Shaping a nanobody for a Coriobacteriales Se/S carrier-like protein

How can a binder cover greasy side chains while also accommodating neighbouring charges of both signs? That is the problem posed by this site on a putative Se/S carrier protein-like domain-containing protein from Coriobacteriales, where helix and strand present tyrosine and leucines alongside acidic and basic residues. All structures and binding outcomes here come from computer prediction, with nothing measured in the laboratory.

Target: MAGHKRHLQAVVAFDSTYEALECERVCKERSIPGRLIPTPVAIKADCGLAWAMPPEVRSALEKAAAGNFLPSGIYELEL

Starting nanobody: QVQLVESGGGSVQAGGSLRLSCAASGSGYIILVMGWYRQAPGKQRELVAAIDTDGNADYADFVKGRFTISRDNAKNTVYLQMNSLKPEDTAVYYCKAIATPYSNPDEVYDYWGQGTQVTVSS

The two are predicted to dock like this:
């Protein structure tokens, strides 16, 4: 834990666990960078899982979401 | 490490029922979500159902009320009650868990079982 430097991340929130799991599946299938994290306390969301990714891949995530899963919001946070 | 062991698969005739179980074992983790996926030969793995620690369950549209996911938190075990089975439900069913380690609670990790075969004959 020592030496951790925070980086700006795009964080995708969801209304259900199903949507979060589908985001992970599609992003891994398409090799879109990112990972599931526990939803940061700063984000109000119905689901306790969120997807964190580098901000520069946001447009790729949004294209992948169409027809596959529905984000409830996308936020930029330093993690 | 979390290990997941599925059981309860088998062969049944169309219209029949099966109950799948997935027991999670391991230490140093909290299991946040458990769920079931399935994969038929030549098809992509697909989400069937998921349940969180509060018991909120979500289902794929193709389930149409035929399956019920439930969780026994004391045993870290999830169940999938599968009723009104159709030949189209024939697949290997995989348990998945999403867990956070005590040592790094800002991260989560995926764990998969080895799968259990469900075969539904007409």

Residues are numbered sequentially along each chain, without an antibody numbering scheme. Each round makes an edit to the template, the best design so far, and compares the two. Edited residues always belong to the binder.

Q: Is L32->W, in CDR1, predicted to harm binding?

A: Yes, severely, and the template keeps leucine. L32 only grazes target L49, and with tryptophan the binder cannot be placed reliably on the target. The large indole ring may not fit here.

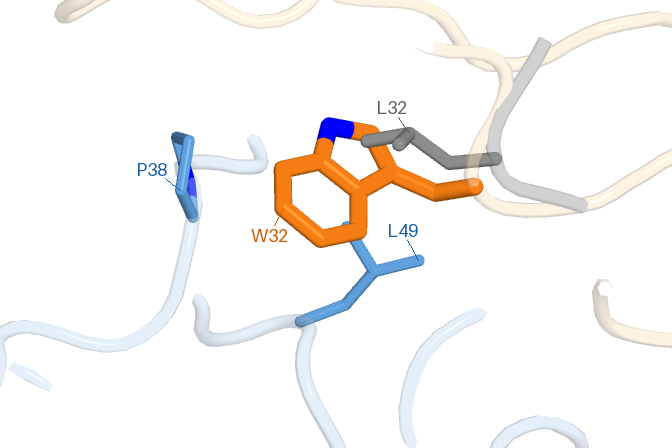
L32->W near target P38 and L49, with the old side chain gray, the new one orange and target residues blue. These views use one predicted model apiece and draw its polar contacts as dashes; the text counts only contacts that most of the models share.

Q: Does Y59->N, in CDR2, give the target a stronger predicted partner?

A: Yes, a much stronger one, which becomes the template. Tyrosine and the smaller, polar asparagine both just brush target Y18, so the contacts do not explain the gain.

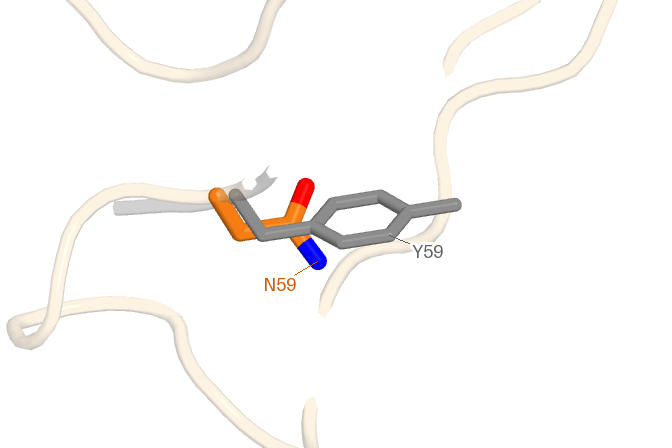
Y59->N, with no target residue near enough to draw.

Q: Weaker or stronger in the model: the binder with I31->F, in CDR1?

A: Weaker, so isoleucine stays. Neither the branched chain nor the aromatic ring keeps in touch with the target, leaving the cause unclear.

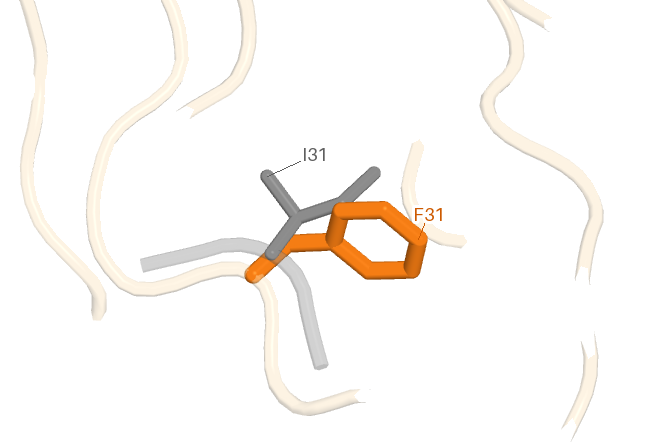
I31->F, with no target residue within drawing range.

Q: Which is expected to bind more strongly, the template or its D106->H variant in CDR3?

A: The template, which is retained. Aspartate and histidine both skim target I37 and P38. An imidazole ring may suit this spot less well than a carboxylate, but the contacts reveal no difference.

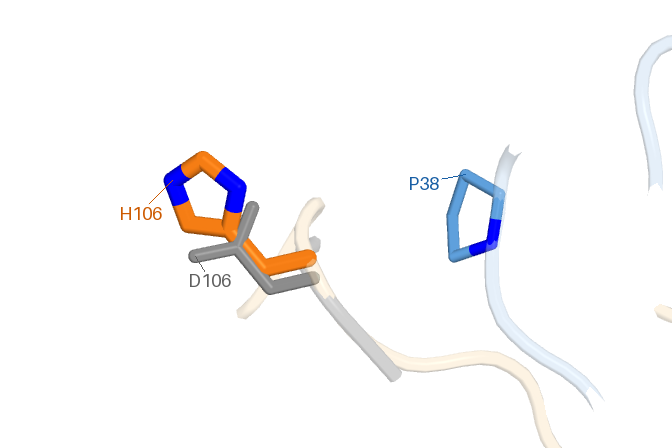
D106->H beside target P38.

Q: Is I98->V, in CDR3, deleterious to predicted binding?

A: No, it is advantageous and enters the template. Isoleucine rests against target L21 and L49, while valine, a carbon smaller, rests against L36 and L49. A compact branched side chain seems to settle better among these leucines.

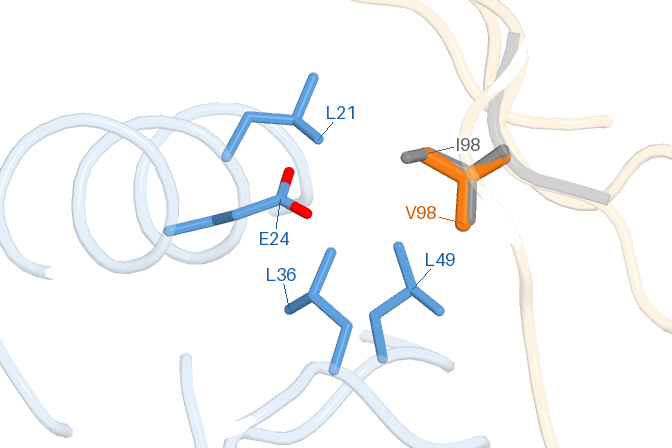
I98->V among target L21, E24, L36 and L49.

Q: Would K96->N, in CDR3, make a stronger partner in the model?

A: No, a far weaker one, and lysine remains. K96 forms a salt bridge with target E24, whereas short, neutral asparagine merely grazes target L21. The lost charge pairing probably matters all the more because the binder's acidic D110 also lies near E24.

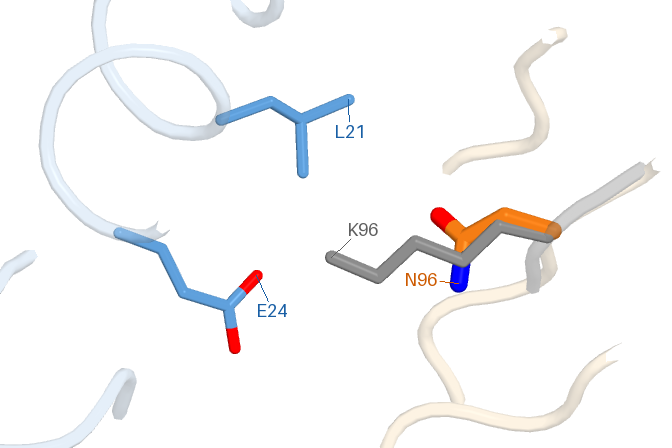
K96->N with target L21 and E24.

Q: Is the binder with Y102->E, in CDR3, predicted to be weaker or stronger?

A: Neither, and the template is unchanged. Both side chains lack lasting contact with the target. Elsewhere, binder E107 loses its salt bridge to target R35, without an evident net cost.

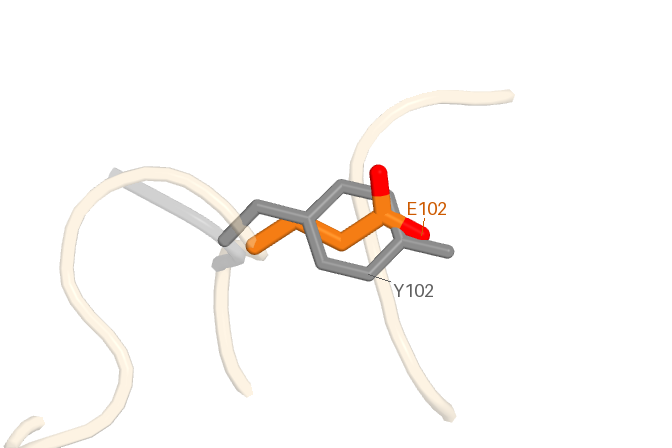
Y102->E, with no target residue close enough to show.

Q: How does V98->L rank against the template in predicted binding?

A: The template binds far more strongly, so valine stays. Leucine trades valine's contacts with target L36 and L49 for L21, although binder V108 picks up L49. Leucine branches farther from the backbone than valine or isoleucine, so shape as well as size appears to count.

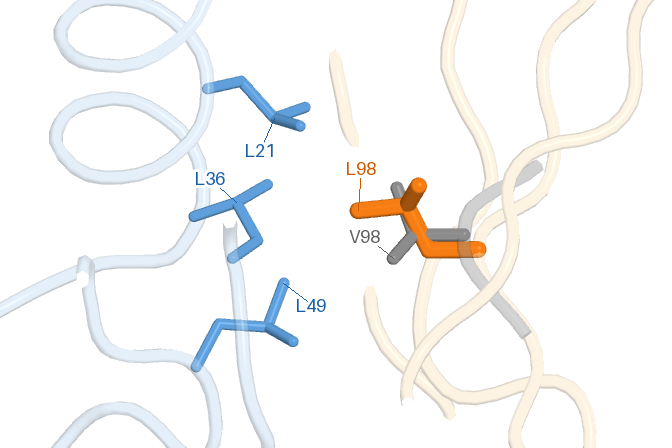
V98->L amid target L21, L36 and L49.

Q: Is D52->Y, in CDR2, expected to damage binding?

A: Yes, badly, and it is discarded. Aspartate lightly touches target T17, while the tyrosine variant yields no dependable binding arrangement. There may be too little room for a ring near the start of this target helix.

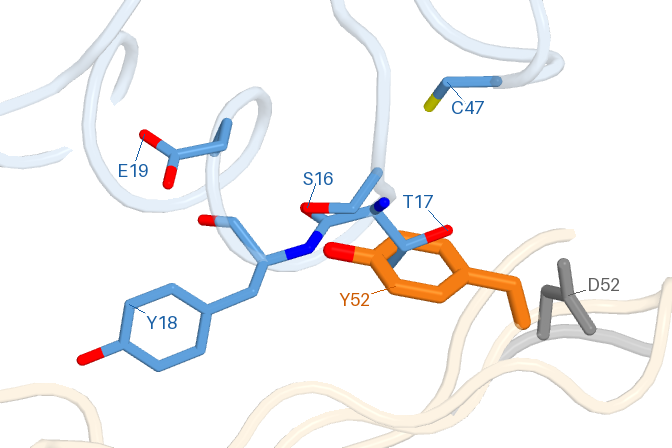
D52->Y, with the variant laid onto the earlier design's pose, near target S16, T17, Y18, E19 and C47.

Q: Does D52->E offer the target a stronger computed partner?

A: No, a weaker one, so aspartate is kept. Glutamate turns the light touch on target T17 into close contact with a hydrogen bond, yet fares worse. Together with the tyrosine result, this suggests that extra length is unwelcome here.

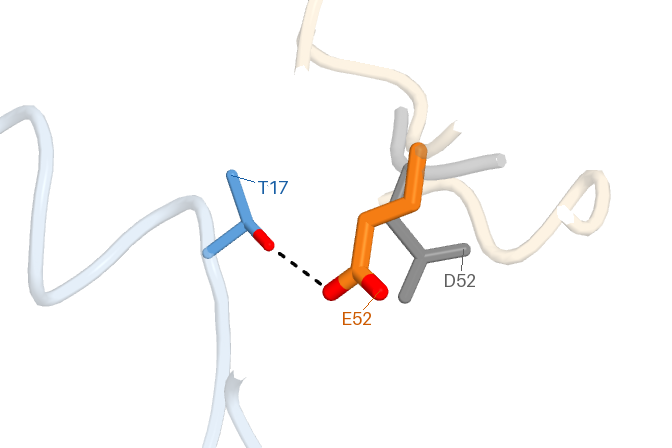
D52->E next to target T17.

Q: Weaker or stronger, as modelled: the binder with E107->L, in CDR3?

A: Weaker, and glutamate stays. E107 forms a salt bridge with target R35, while leucine finds no stable contact. A hydrocarbon side chain cannot complement arginine's charge, which plausibly explains the decline.

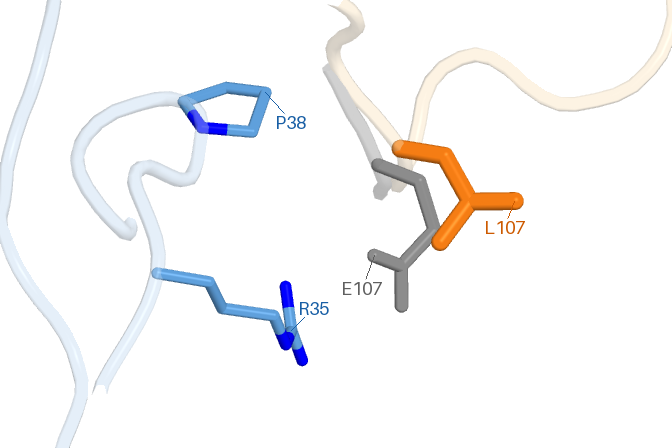
E107->L with target R35 and P38.

Q: Which has the stronger predicted binding, the template or D110->E in CDR3?

A: They look equivalent, and the template stands. Aspartate pairs with target K28 while sitting near the similarly negative E24. Glutamate remains near E24 but loses the K28 bridge, and binder V98 and E107 let go of target L36 and R35. The contacts do not explain why these losses are tolerated.

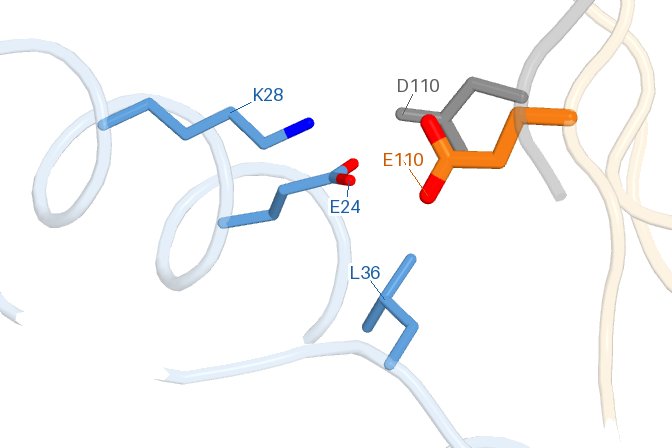
D110->E near target E24, K28 and L36.

Q: Is L32->S detrimental to modelled binding?

A: No, it is about neutral, and leucine is retained. Serine gives up the faint contact with target L49, and binder V98 parts from target L36. This position seems to tolerate shrinking far better than tryptophan's bulk.

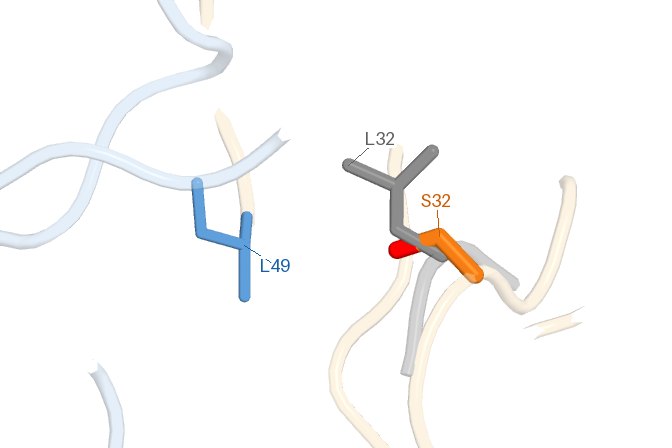
L32->S beside target L49.

Q: Is D106->E predicted to make a stronger partner?

A: No, an equivalent one, so the template holds. Like aspartate, glutamate only brushes target I37 and P38. The extra methylene seems easy to accommodate at this fringe of the interface.

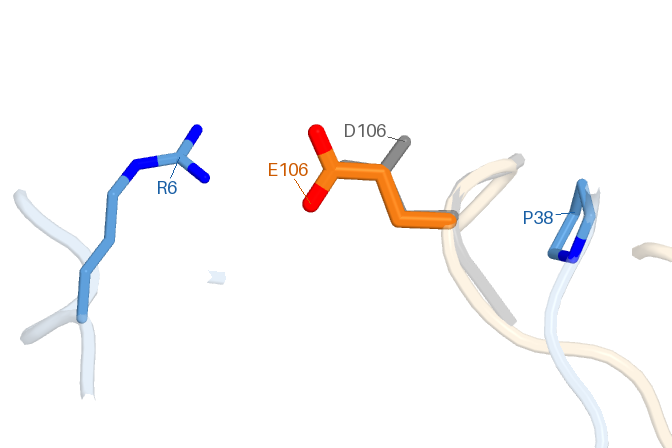
D106->E with target R6 and P38.

Q: Should the binder with V108->M, in CDR3, be weaker or stronger by prediction?

A: Much weaker, and valine stays. Valine lies against target L36, I37 and P38, and methionine keeps these while also reaching L49. However, binder V98 loses L49 and E107 loses its bridge to target R35. The longer chain may be displacing its neighbours.

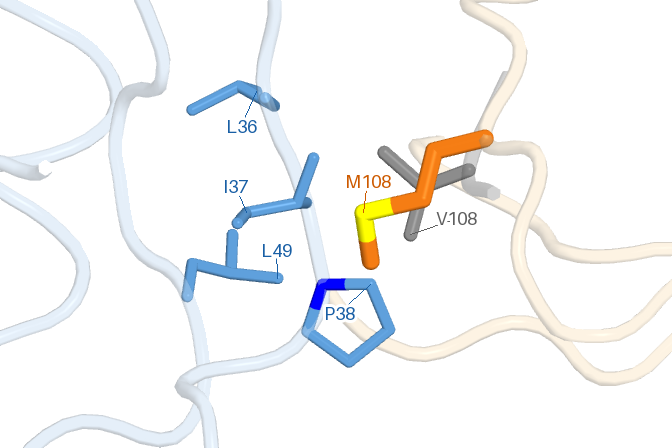
V108->M against target L36, I37, P38 and L49.

Q: Which is computed to bind more strongly, the template or V33->A in CDR1?

A: The variant appears stronger and becomes the template. Valine presses on target T17, L21 and L49, whereas alanine only grazes T17 and L49. Meanwhile binder L32 and V108 close onto target L49 and binder A50 onto T17, although V98 leaves target L36. Trimming this side chain may let the surrounding surface seat better.

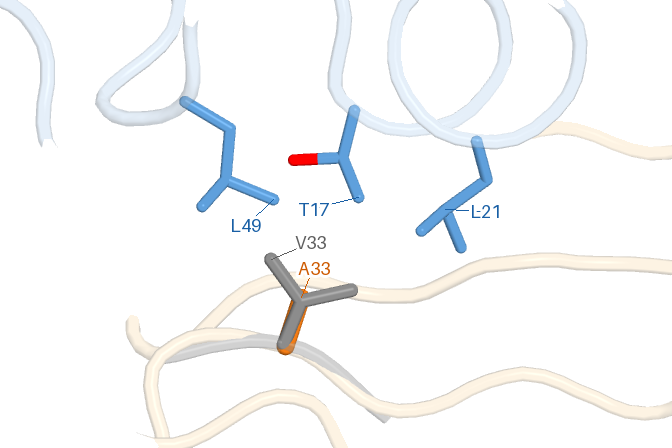
V33->A facing target T17, L21 and L49.

Q: Does D106->N hurt predicted binding?

A: No, it is roughly neutral, and aspartate stays. Asparagine skims target I37 and P38 just as aspartate does. The negative charge thus seems dispensable, which points to histidine's ring as the likelier reason for that variant's decline.

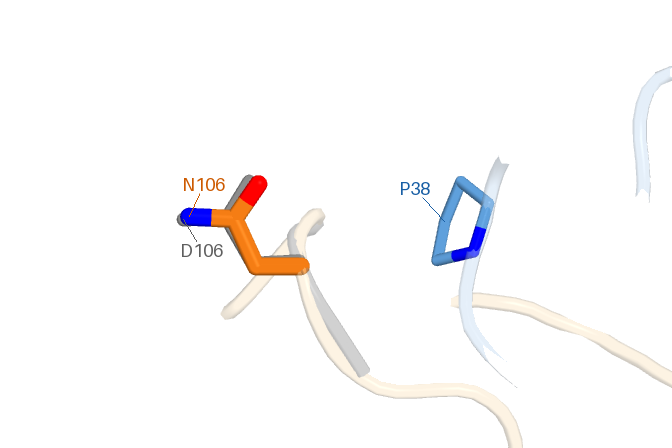
D106->N beside target P38.

The best design overall carries Y59->N, I98->V and V33->A. It is predicted to bind far better than the starting nanobody, and its interface is modelled with confidence.

Final nanobody: QVQLVESGGGSVQAGGSLRLSCAASGSGYIILAMGWYRQAPGKQRELVAAIDTDGNADNADFVKGRFTISRDNAKNTVYLQMNSLKPEDTAVYYCKAVATPYSNPDEVYDYWGQGTQVTVSS

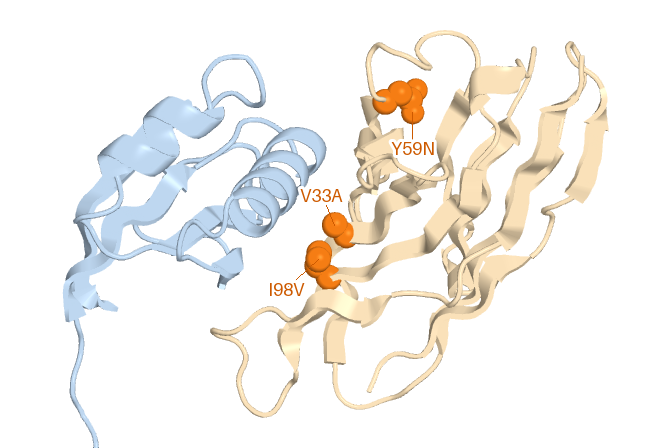
The final complex, with the target pale blue, the binder pale orange and side chains differing from the start as orange spheres.

The predictions favor compact nonpolar side chains over the target's hydrophobic patch. Binder V98 meets target L21 and L49, V108 covers L36, I37, P38 and L49, and alanine at position 33 seems to leave room for closer packing. Along the target helix, binder L47, A50, D58 and A60 surround Y18, while Q44 hydrogen-bonds to E29, though these positions are untested.

The predictions also favor complementary charges: above all a positive binder K96 for target E24, then a negative E107 for R35. Binder D110 pairs with target K28, but that bridge appears less essential. Asparagine is preferred to tyrosine at binder position 59, for reasons the contacts leave open.

The modelled outcomes argue against tryptophan at binder position 32, phenylalanine at 31, histidine at 106, longer side chains at 52, leucine at 98 and methionine at 108. This target appears to want a snug fit with matched charges, and reaching for an extra contact can cost more than it brings.